The target is a DUF952 domain-containing protein from Chloroflexota.

Target sequence: MGIILHITSQATWEAARAAGSYQADTLATEGFIHCSTPTQVIGVANGRFRGQTGLTLLCIEETRVRAAVRYEDCDETGQQFPHIYGPLNLDAVTQALPFPPQADGTFALPPLVPSQRGDEAA

Starting nanobody, numbered sequentially along the chain: EVQLLESGGGLVQAGDSLRLSCAASGRSIRFYTMGWFRQAPGKEREFVAAITSIIGRTYYADSVKGRFTISRDNAKNTVYLQMNSLKPEDTAIYYCAALLYALSSTIRVADGYDYWGQGTQVTVSS

The predicted pose of the binder on its target:
């Protein structure tokens, strides 16, 4: 089972639920939604979202995503990040978890369902 | 890291055109939003134009809209600013900047950009 993760605001997620699909701001500006694997997401959170409150972590079943998913090396380090090239259908989102910063502003990965290494199937 | 080097600045007359280039090295700019900012003496650095990655959506400050055109050539790892109908108030140091994660709230804001060039002077005489 391939779980990919996306950090967004609670407000943006609530709007997506009302609209019936999720369209990250970067979909409008850059043409794709930035995602992370479970091993990548904390680095992204600490680097780009440090100290921010009101965040939600979307857990996405990759095989349910209707738009194209591409793993791309944005910074030429050899690390491939999942990018969703289109609106995210909500039935691909298996969890929407509160994602608050810790006291020092960094983030910890909340328990994901399923708990056994969801990326083994990839 | 991305290193940015601007070129093409100079002294021109009001009404003239000038084309700035920003050559990137160290990494491909394919996934970066690229922006131009400028700073006149005694003023804060202000947004001029940006072009996003992949879909290439463009953004312009109201003061340059219709006169300036931003473009990118990813094969050359270069971003351009074509500046037409130049005015004395366009006089400034022009900076190229790069941003990997382009939110609509950060595209026009200097603090949102991760990498910066050293700048090139543009002087428009009346």
């Amino acid at each position: 089972m391939g779980i990919i993760l996306h950090i967004t605001s609670q407000a943006t997620w609530e709007a997506a639920r009302a609209a019936g699909s999720y369209q990250a701001d970067t979909l409008a500006t850059e043409g794709f939604i930035h995602c992370s694997t479970p091993t990548q997401v904390i680095g992204v959170a600490n680097g780009r979202f440090r100290g921010q409150t009101g965040l939600t972590l979307l857990c996405i079943e990759e095989t349910r995503v209707r738009a194209a998913v591409r793993y791309e090396d944005c910074d030429e380090t050899g690390q491939q990040f999942p990018h969703i090239y289109g609106p995210l259908n909500l039935d691909a989102v298996t969890q929407a978890l509160p994602f608050p910063p810790q006291a020092d502003g960094t983030f910890a990965l909340p328990p994901l369902v399923p708990s056994q290494r969801g990326d083994e199937a990839a | 890291e991305v290193q940015l080097l601007e070129s093409g600045g100079g002294l021109v007359q009001a009404g003239d055109s000038l084309r700035l280039s920003c050559a990137a090295s160290g990494r491909s700019i394919r996934f970066y939003t690229m922006g131009w900012f400028r700073q006149a003496p005694g003023k804060e650095r202000e947004f001029v134009a940006a072009i996003t990655s992949i879909i290439g959506r463009t953004y312009y400050a109201d003061s340059v809209k219709g006169r300036f055109t931003i473009s990118r050539d990813n094969a050359k790892n270069t971003v351009y600013l074509q500046m037409n109908s130049l005015k004395p108030e366009d006089t400034a140091i022009y900076y190229c900047a790069a941003l990997l994660y382009a939110l609509s709230s950060t595209i026009r804001v200097a603090d949102g950009y991760d990498y910066w060039g050293q700048g090139t002077q543009v002087t428009v005489s009346s």

All structures and binding effects here are computed predictions, not measurements.

## Step 1: Tyr59

The mutation is tyrosine 59 to histidine, in the binder's CDR2, where the tyrosine only grazes the target's Thr29. The predicted verdict on binding: worsened, so the starting design remains the current lead.

The variant cannot be placed reliably on the target. So faint a contact does not explain the loss, though the tyrosine may help support the nearby loops.

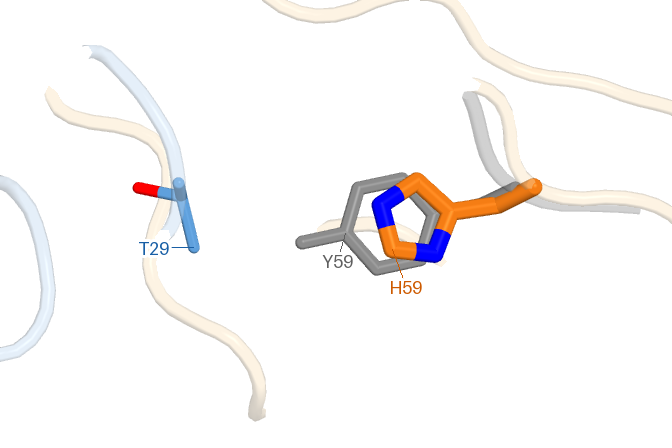
Tyrosine 59 to histidine, with the old side chain in gray, the new one in orange and the target's Thr29 in blue. Only one of the repeated predictions is pictured each time, with dashes for its possible hydrogen bonds; the text counts only contacts that most of the models share.

## Step 2: Ser53

Serine 53 to arginine changes a CDR2 residue that lightly touches the target's Thr29, Glu30 and Phe32. For binding, the mutation is predicted to be highly detrimental, and it is dropped.

No dependable bound structure emerges. A positive charge near Glu30 looks attractive, but arginine is probably too long for the space serine occupies.

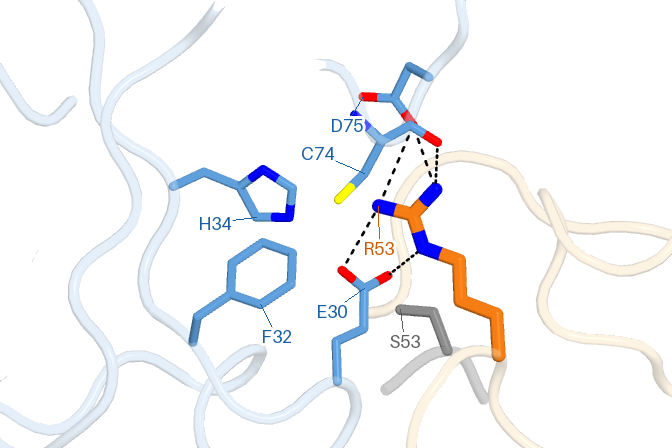
Serine 53 to arginine, with the target's Glu30, Phe32, His34, Cys74 and Asp75.

## Step 3: Leu103

In CDR3, leucine 103 to proline replaces a side chain resting against the target's Asp25. Applied to this binder, the mutation is predicted to benefit binding, and the variant becomes the current lead.

Pro103 keeps the Asp25 contact and adds the target's Thr26. Proline's ring restricts the backbone, so it may both fit this helical patch and hold the loop in a useful shape.

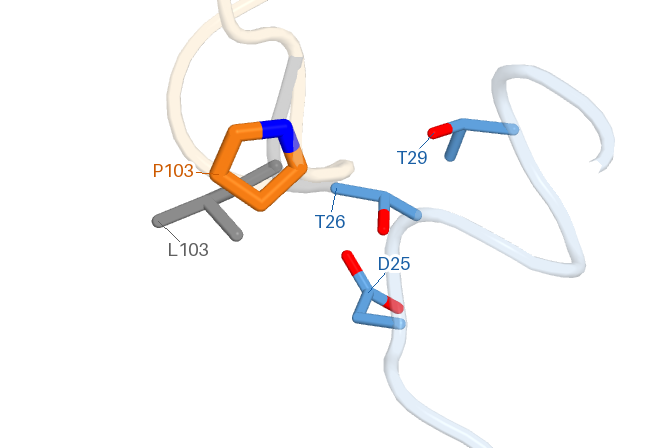
Leucine 103 to proline, with the target's Asp25, Thr26 and Thr29.

## Step 4: Val109

Valine 109 to glycine removes a CDR3 side chain that has no consistent contact with the target. The expected consequence is preserved binding, and the current lead keeps its valine.

Glycine makes no lasting contact either, which suggests that the interface depends little on this side chain.

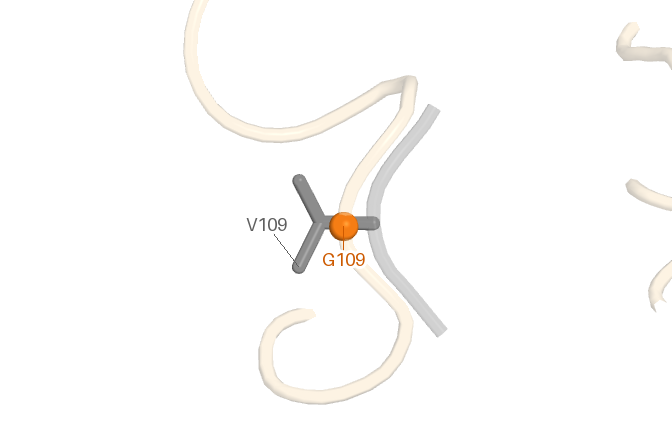
Valine 109 to glycine, with no target residue near enough to draw.

## Step 5: Phe31 and Thr52

This step pairs phenylalanine 31 to aspartate in CDR1 with threonine 52 to leucine in CDR2. The phenylalanine nestles against the target's Phe32, Glu72, Cys74 and His83, while the threonine touches the target's Thr29 and hydrogen-bonds to its backbone. Carrying both mutations, the binder is predicted to be much weaker than the current lead, and neither is kept.

Its position on the target becomes uncertain. Aspartate would bring a negative charge close to Glu72, and leucine has no hydroxyl to offer Thr29. Either could account for the loss.

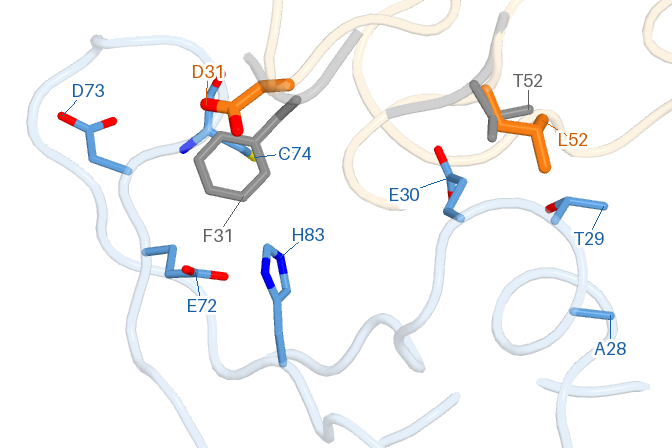
Phenylalanine 31 to aspartate and threonine 52 to leucine, laid onto the earlier pose, with target residues including Thr29, Glu72, Cys74 and His83.

## Step 6: Ala102

Alanine 102 to proline alters a CDR3 residue that sits against the target's Glu30 and uses its own backbone to hydrogen-bond with the target's Thr29 and Glu30. The change badly hurts predicted binding and is discarded.

There is no trustworthy pose to inspect. Proline lacks a backbone NH and is bulkier than alanine, so it may disrupt both the bonding and the fit, even though it suits the position next door.

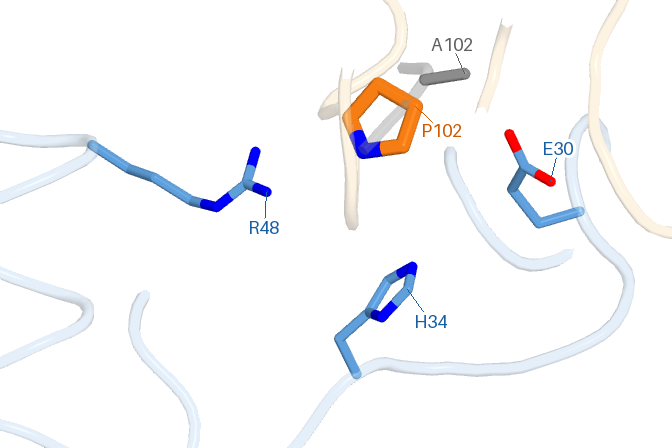
Alanine 102 to proline, with the target's Glu30, His34 and Arg48.

## Step 7: Ile55

Next is isoleucine 55 to glutamate, in CDR2. The isoleucine lies along the target's Thr29, Glu30 and Gly31, with a backbone-to-backbone hydrogen bond to Glu30. The computed verdict is worsened binding, so the isoleucine stays.

Glu55 retains the bond and the packing with Glu30 but loses Thr29 and Gly31, while the binder's Ile54 gains a backbone bond to Glu30. A likely cost is repulsion between the neighbouring glutamates.

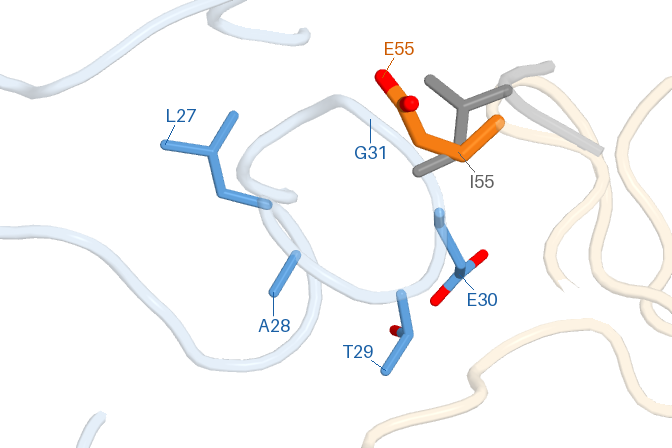
Isoleucine 55 to glutamate, with the target's Leu27 through Gly31.

## Step 8: Arg27 and Tyr101

Arginine 27 to phenylalanine in CDR1 comes with tyrosine 101 to glutamate in CDR3. The arginine leans on the target's Asp75 and Glu76 and hydrogen-bonds to the Asp75 backbone. The tyrosine meets the target's Thr26, His34 and Arg48. For modelled binding, the pair is severely detrimental, and the current lead stands.

The variant has no clear binding position. It gives up both a positive charge beside an acidic loop and a broad aromatic contact, and their effects cannot be separated here.

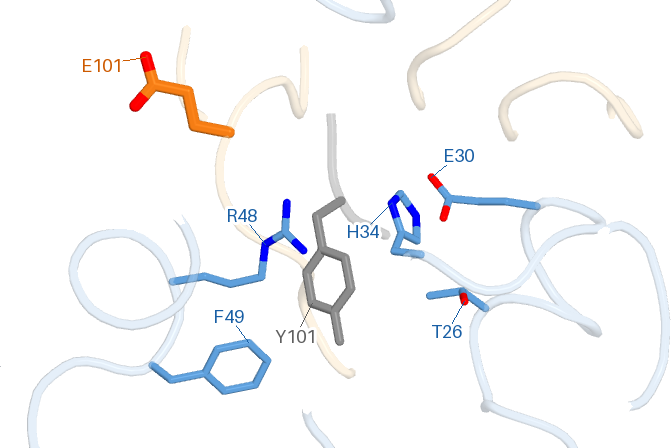
Tyrosine 101 to glutamate, laid onto the earlier pose, with the target's Thr26, Glu30, His34, Arg48 and Phe49.

## Step 9: Ile55

Isoleucine 55 to valine shortens the CDR2 side chain lying along the target's Thr29, Glu30 and Gly31. In this binder, the mutation is predicted to be neutral, and it is not carried forward.

Val55 keeps only the packing and backbone bond with Glu30. Valine loses the same contacts as glutamate without the penalty, which points to charge as the problem in step 7.

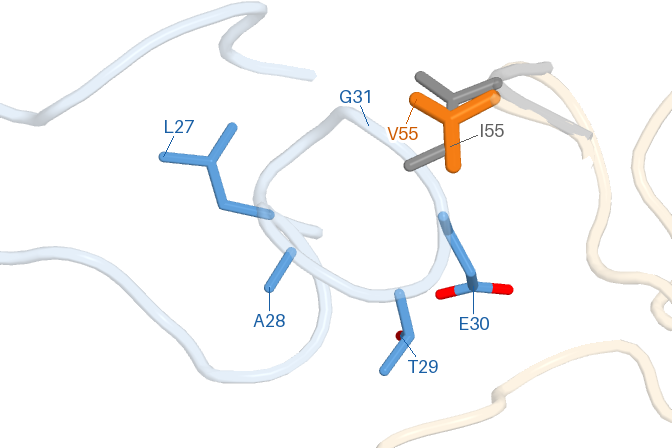
Isoleucine 55 to valine, with the target's Leu27 through Gly31.

## Step 10: Arg30

Arginine 30 to tyrosine changes a CDR1 residue that just brushes the target's Glu72. The predicted consequence is greatly weakened binding, so the arginine remains.

The complex can no longer be modelled with confidence. Packing alone does not explain this, but opposite charges attract without close contact, and tyrosine may forfeit that pull toward Glu72.

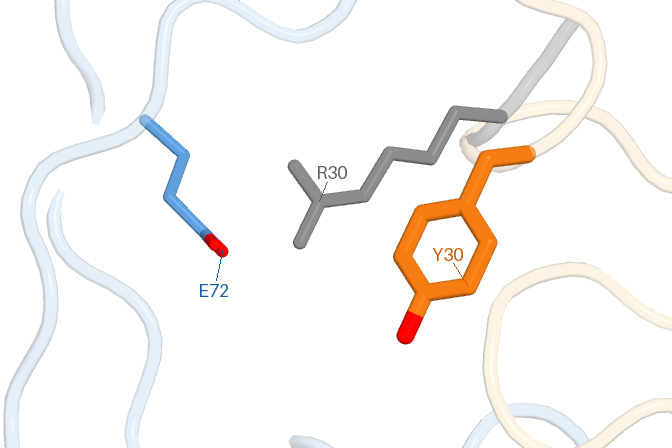
Arginine 30 to tyrosine, laid onto the earlier pose, with the target's Glu72.

## Step 11: Thr52 and Ser104

Threonine 52 to valine in CDR2 is combined with serine 104 to phenylalanine in CDR3. The threonine hydrogen-bonds to the backbone of the target's Thr29, and the serine bonds to the target's Asp25 through both backbone and side chain. With these mutations, the binder is expected to be far weaker than the current lead, and both are dropped.

No reliable pose is found. Each mutation removes a hydrogen-bonding hydroxyl, and phenylalanine also adds considerable bulk, so either or both could be responsible.

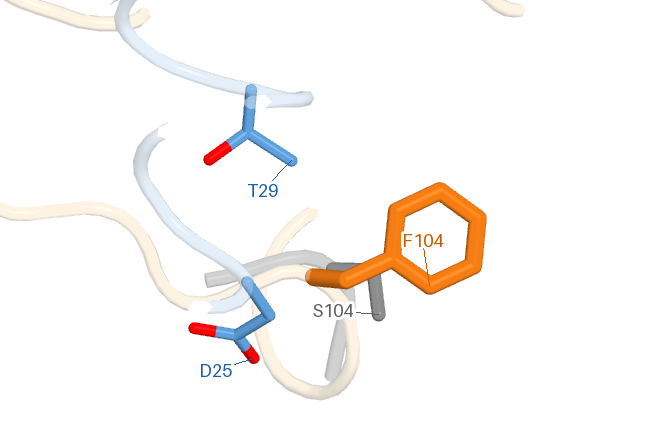
Serine 104 to phenylalanine, with the target's Asp25 and Thr29.

## Step 12: Phe31 and Ala102

Phenylalanine 31 to tryptophan enlarges the CDR1 ring facing the target's Phe32, Glu72, Cys74 and His83. Alongside it, alanine 102 to phenylalanine puts a ring where CDR3 bonds to the target's Thr29 and Glu30. The combination sharply hurts computed binding and is set aside.

The bound arrangement is unresolved. Crowding is plausible at either site, but neither mutation is tested alone.

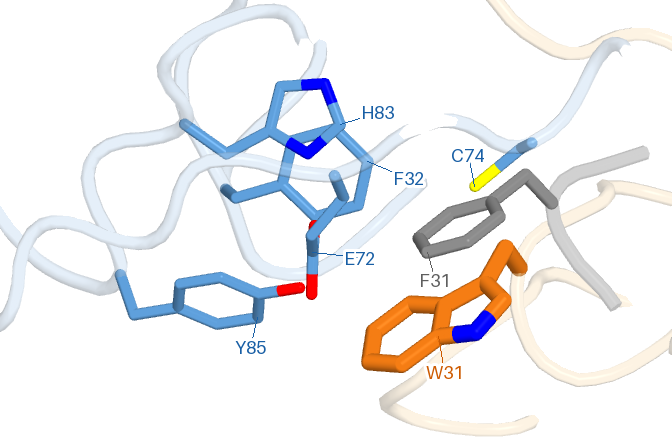
Phenylalanine 31 to tryptophan, with the target's Phe32, Glu72, Cys74, His83 and Tyr85.

## Step 13: Ala102

Alanine 102 to asparagine adds a polar side chain where the CDR3 backbone meets the target's Thr29 and Glu30. The predicted verdict: binding is much worse, and the alanine stays.

Again the binder cannot be placed with any certainty. Asparagine keeps the backbone NH that proline lacks, so limited room is the simplest explanation covering every replacement tried here.

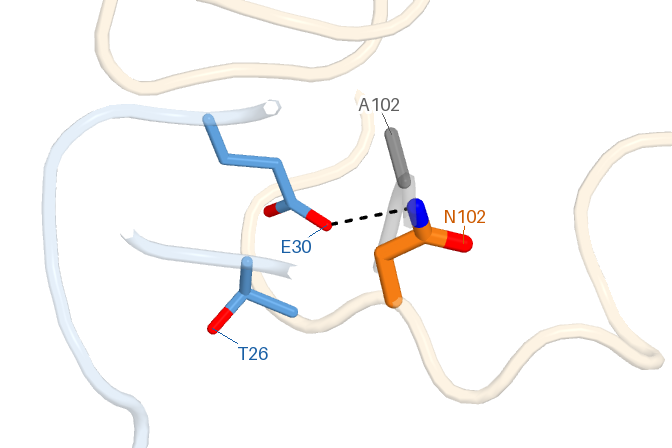
Alanine 102 to asparagine, with the target's Thr26 and Glu30.

## Step 14: Ile55 and Leu100

Isoleucine 55 to valine returns, beside the target's Thr29 through Gly31, now with leucine 100 to glycine. The leucine, in CDR3, rests on the target's Cys74. For predicted binding, the pair is neutral, leaving the current lead unchanged.

Val55 holds on to Glu30 as before, while Gly100 only skims the target's Glu30, His34 and Arg48. The binder's Ser28 also loses its backbone hydrogen bond to the target's Glu76. Neither that bond nor the leucine's packing appears essential.

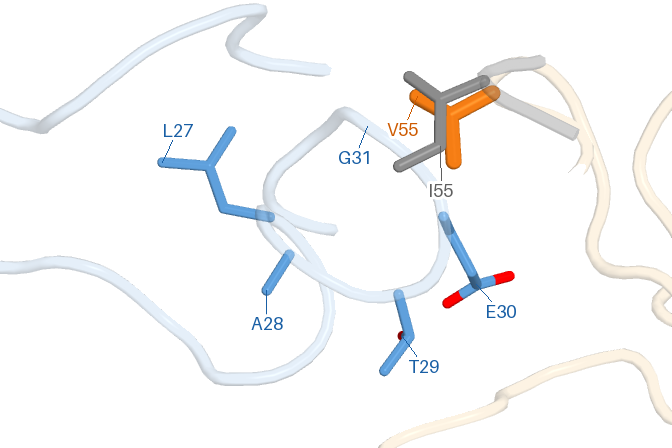
Isoleucine 55 to valine, with the target's Leu27 through Gly31.

## Step 15: Leu100

Leucine 100 to isoleucine moves the branch point of the CDR3 side chain touching the target's Cys74. Applied here, the mutation is predicted to be neutral for binding, and the leucine is retained.

Ile100 also touches Cys74, consistent with a position that is undemanding about shape.

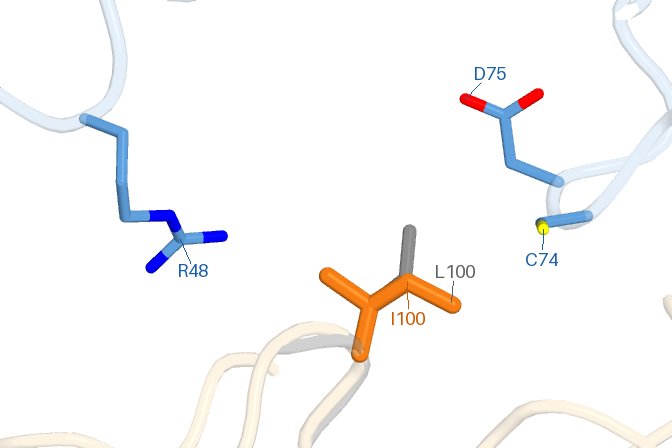
Leucine 100 to isoleucine, with the target's Arg48, Cys74 and Asp75.

## Step 16: Arg57

Arginine 57 to isoleucine replaces a CDR2 side chain that hydrogen-bonds to the backbone of the target's Ala28. The modelled consequence is preserved binding, and the mutation is not adopted.

Ile57 loses the bond and makes only glancing contact with the target's Ala28 and Thr29. A bond from a long, flexible side chain may be worth little when water can take its place.

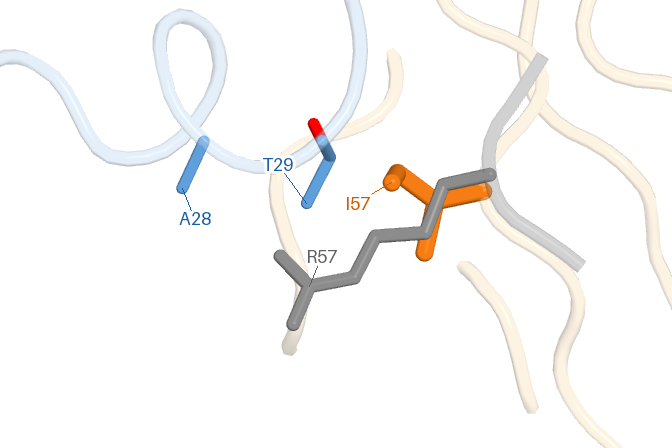
Arginine 57 to isoleucine, with the target's Ala28 and Thr29.

## Step 17: Phe31 and Gly112

Phenylalanine 31 to leucine in CDR1 arrives with glycine 112 to tryptophan in CDR3. The phenylalanine contacts the target's Phe32, Glu72, Cys74 and His83, whereas the glycine has no regular partner. Carrying both, the binder is predicted to be stronger than the current lead, and takes its place.

Leu31 keeps Phe32 and Glu72 but lets go of Cys74 and His83. Trp112 settles against the target's Arg48, and the binder's Ile54 gains a backbone bond to the target's Glu30 and packing with its Tyr85. Tryptophan's broad ring suits arginine's flat, charged tip, and the smaller leucine may let CDR2 sit closer. Neither mutation can be credited alone.

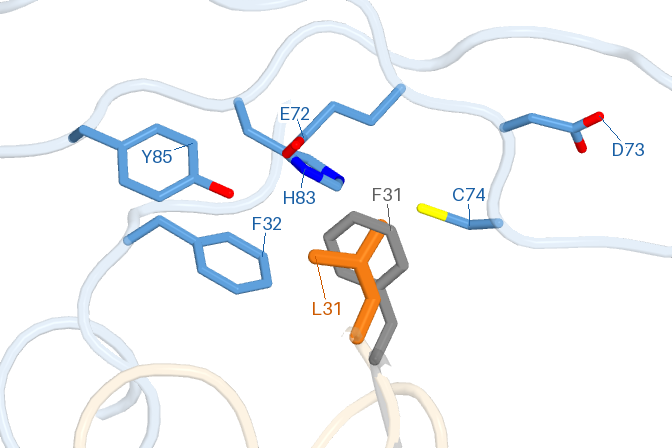
Phenylalanine 31 to leucine, with the target's Phe32, Glu72, Asp73, Cys74, His83 and Tyr85.

## Step 18: Leu100

Leucine 100 to valine trims the CDR3 side chain beside the target's Cys74. The change is neutral for predicted binding and is not kept.

Val100 still reaches Cys74. Together with glycine and isoleucine, it suggests that this position tolerates a range of sizes.

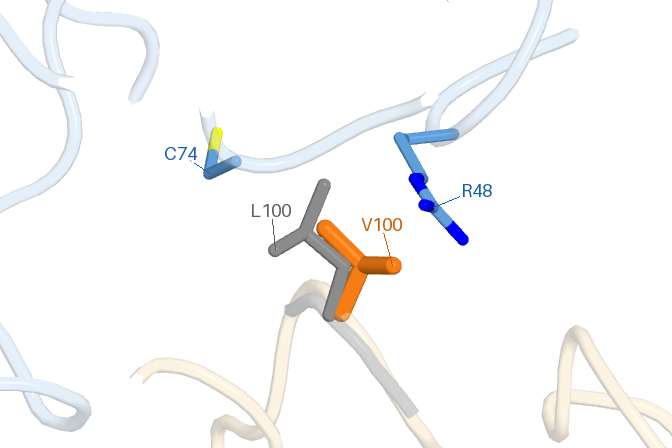
Leucine 100 to valine, with the target's Arg48 and Cys74.

## What this target wants

The best design carries leucine 103 to proline, phenylalanine 31 to leucine and glycine 112 to tryptophan. It is predicted to bind far better than the starting nanobody, with moderate confidence in the modelled interface.

Final sequence: EVQLLESGGGLVQAGDSLRLSCAASGRSIRLYTMGWFRQAPGKEREFVAAITSIIGRTYYADSVKGRFTISRDNAKNTVYLQMNSLKPEDTAIYYCAALLYAPSSTIRVADWYDYWGQGTQVTVSS

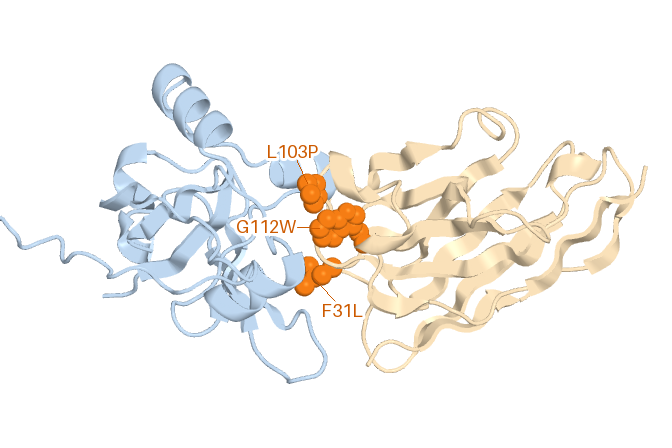
The final complex, with the target in pale blue, the binder in pale orange and the mutated side chains as orange spheres.

The predictions favor a close fit along the target's Asp25 to Glu30 stretch. On the binder, that means a small Ala102, proline at 103 and an uncharged isoleucine or valine at 55. The hydroxyls of Thr52 and Ser104 also look worth keeping, though they are only changed in paired mutations.

Around the target's Arg48, the favored design places aromatic Tyr101 and Trp112 and a salt bridge from Asp114. Its hydrophobic Leu31 and Ile54 cover the target's Phe32, while its Arg27 and Arg30 form salt bridges with the target's Asp73 and Glu72, respectively. Binder positions 57, 100 and 109 tolerate the replacements tried.

The predictions argue against bulk at binder positions 53 and 102, a negative charge at 55, tyrosine at 30 and histidine at 59. Acidic residues at 31 and 101 are also suspect, on the less direct evidence of paired mutations.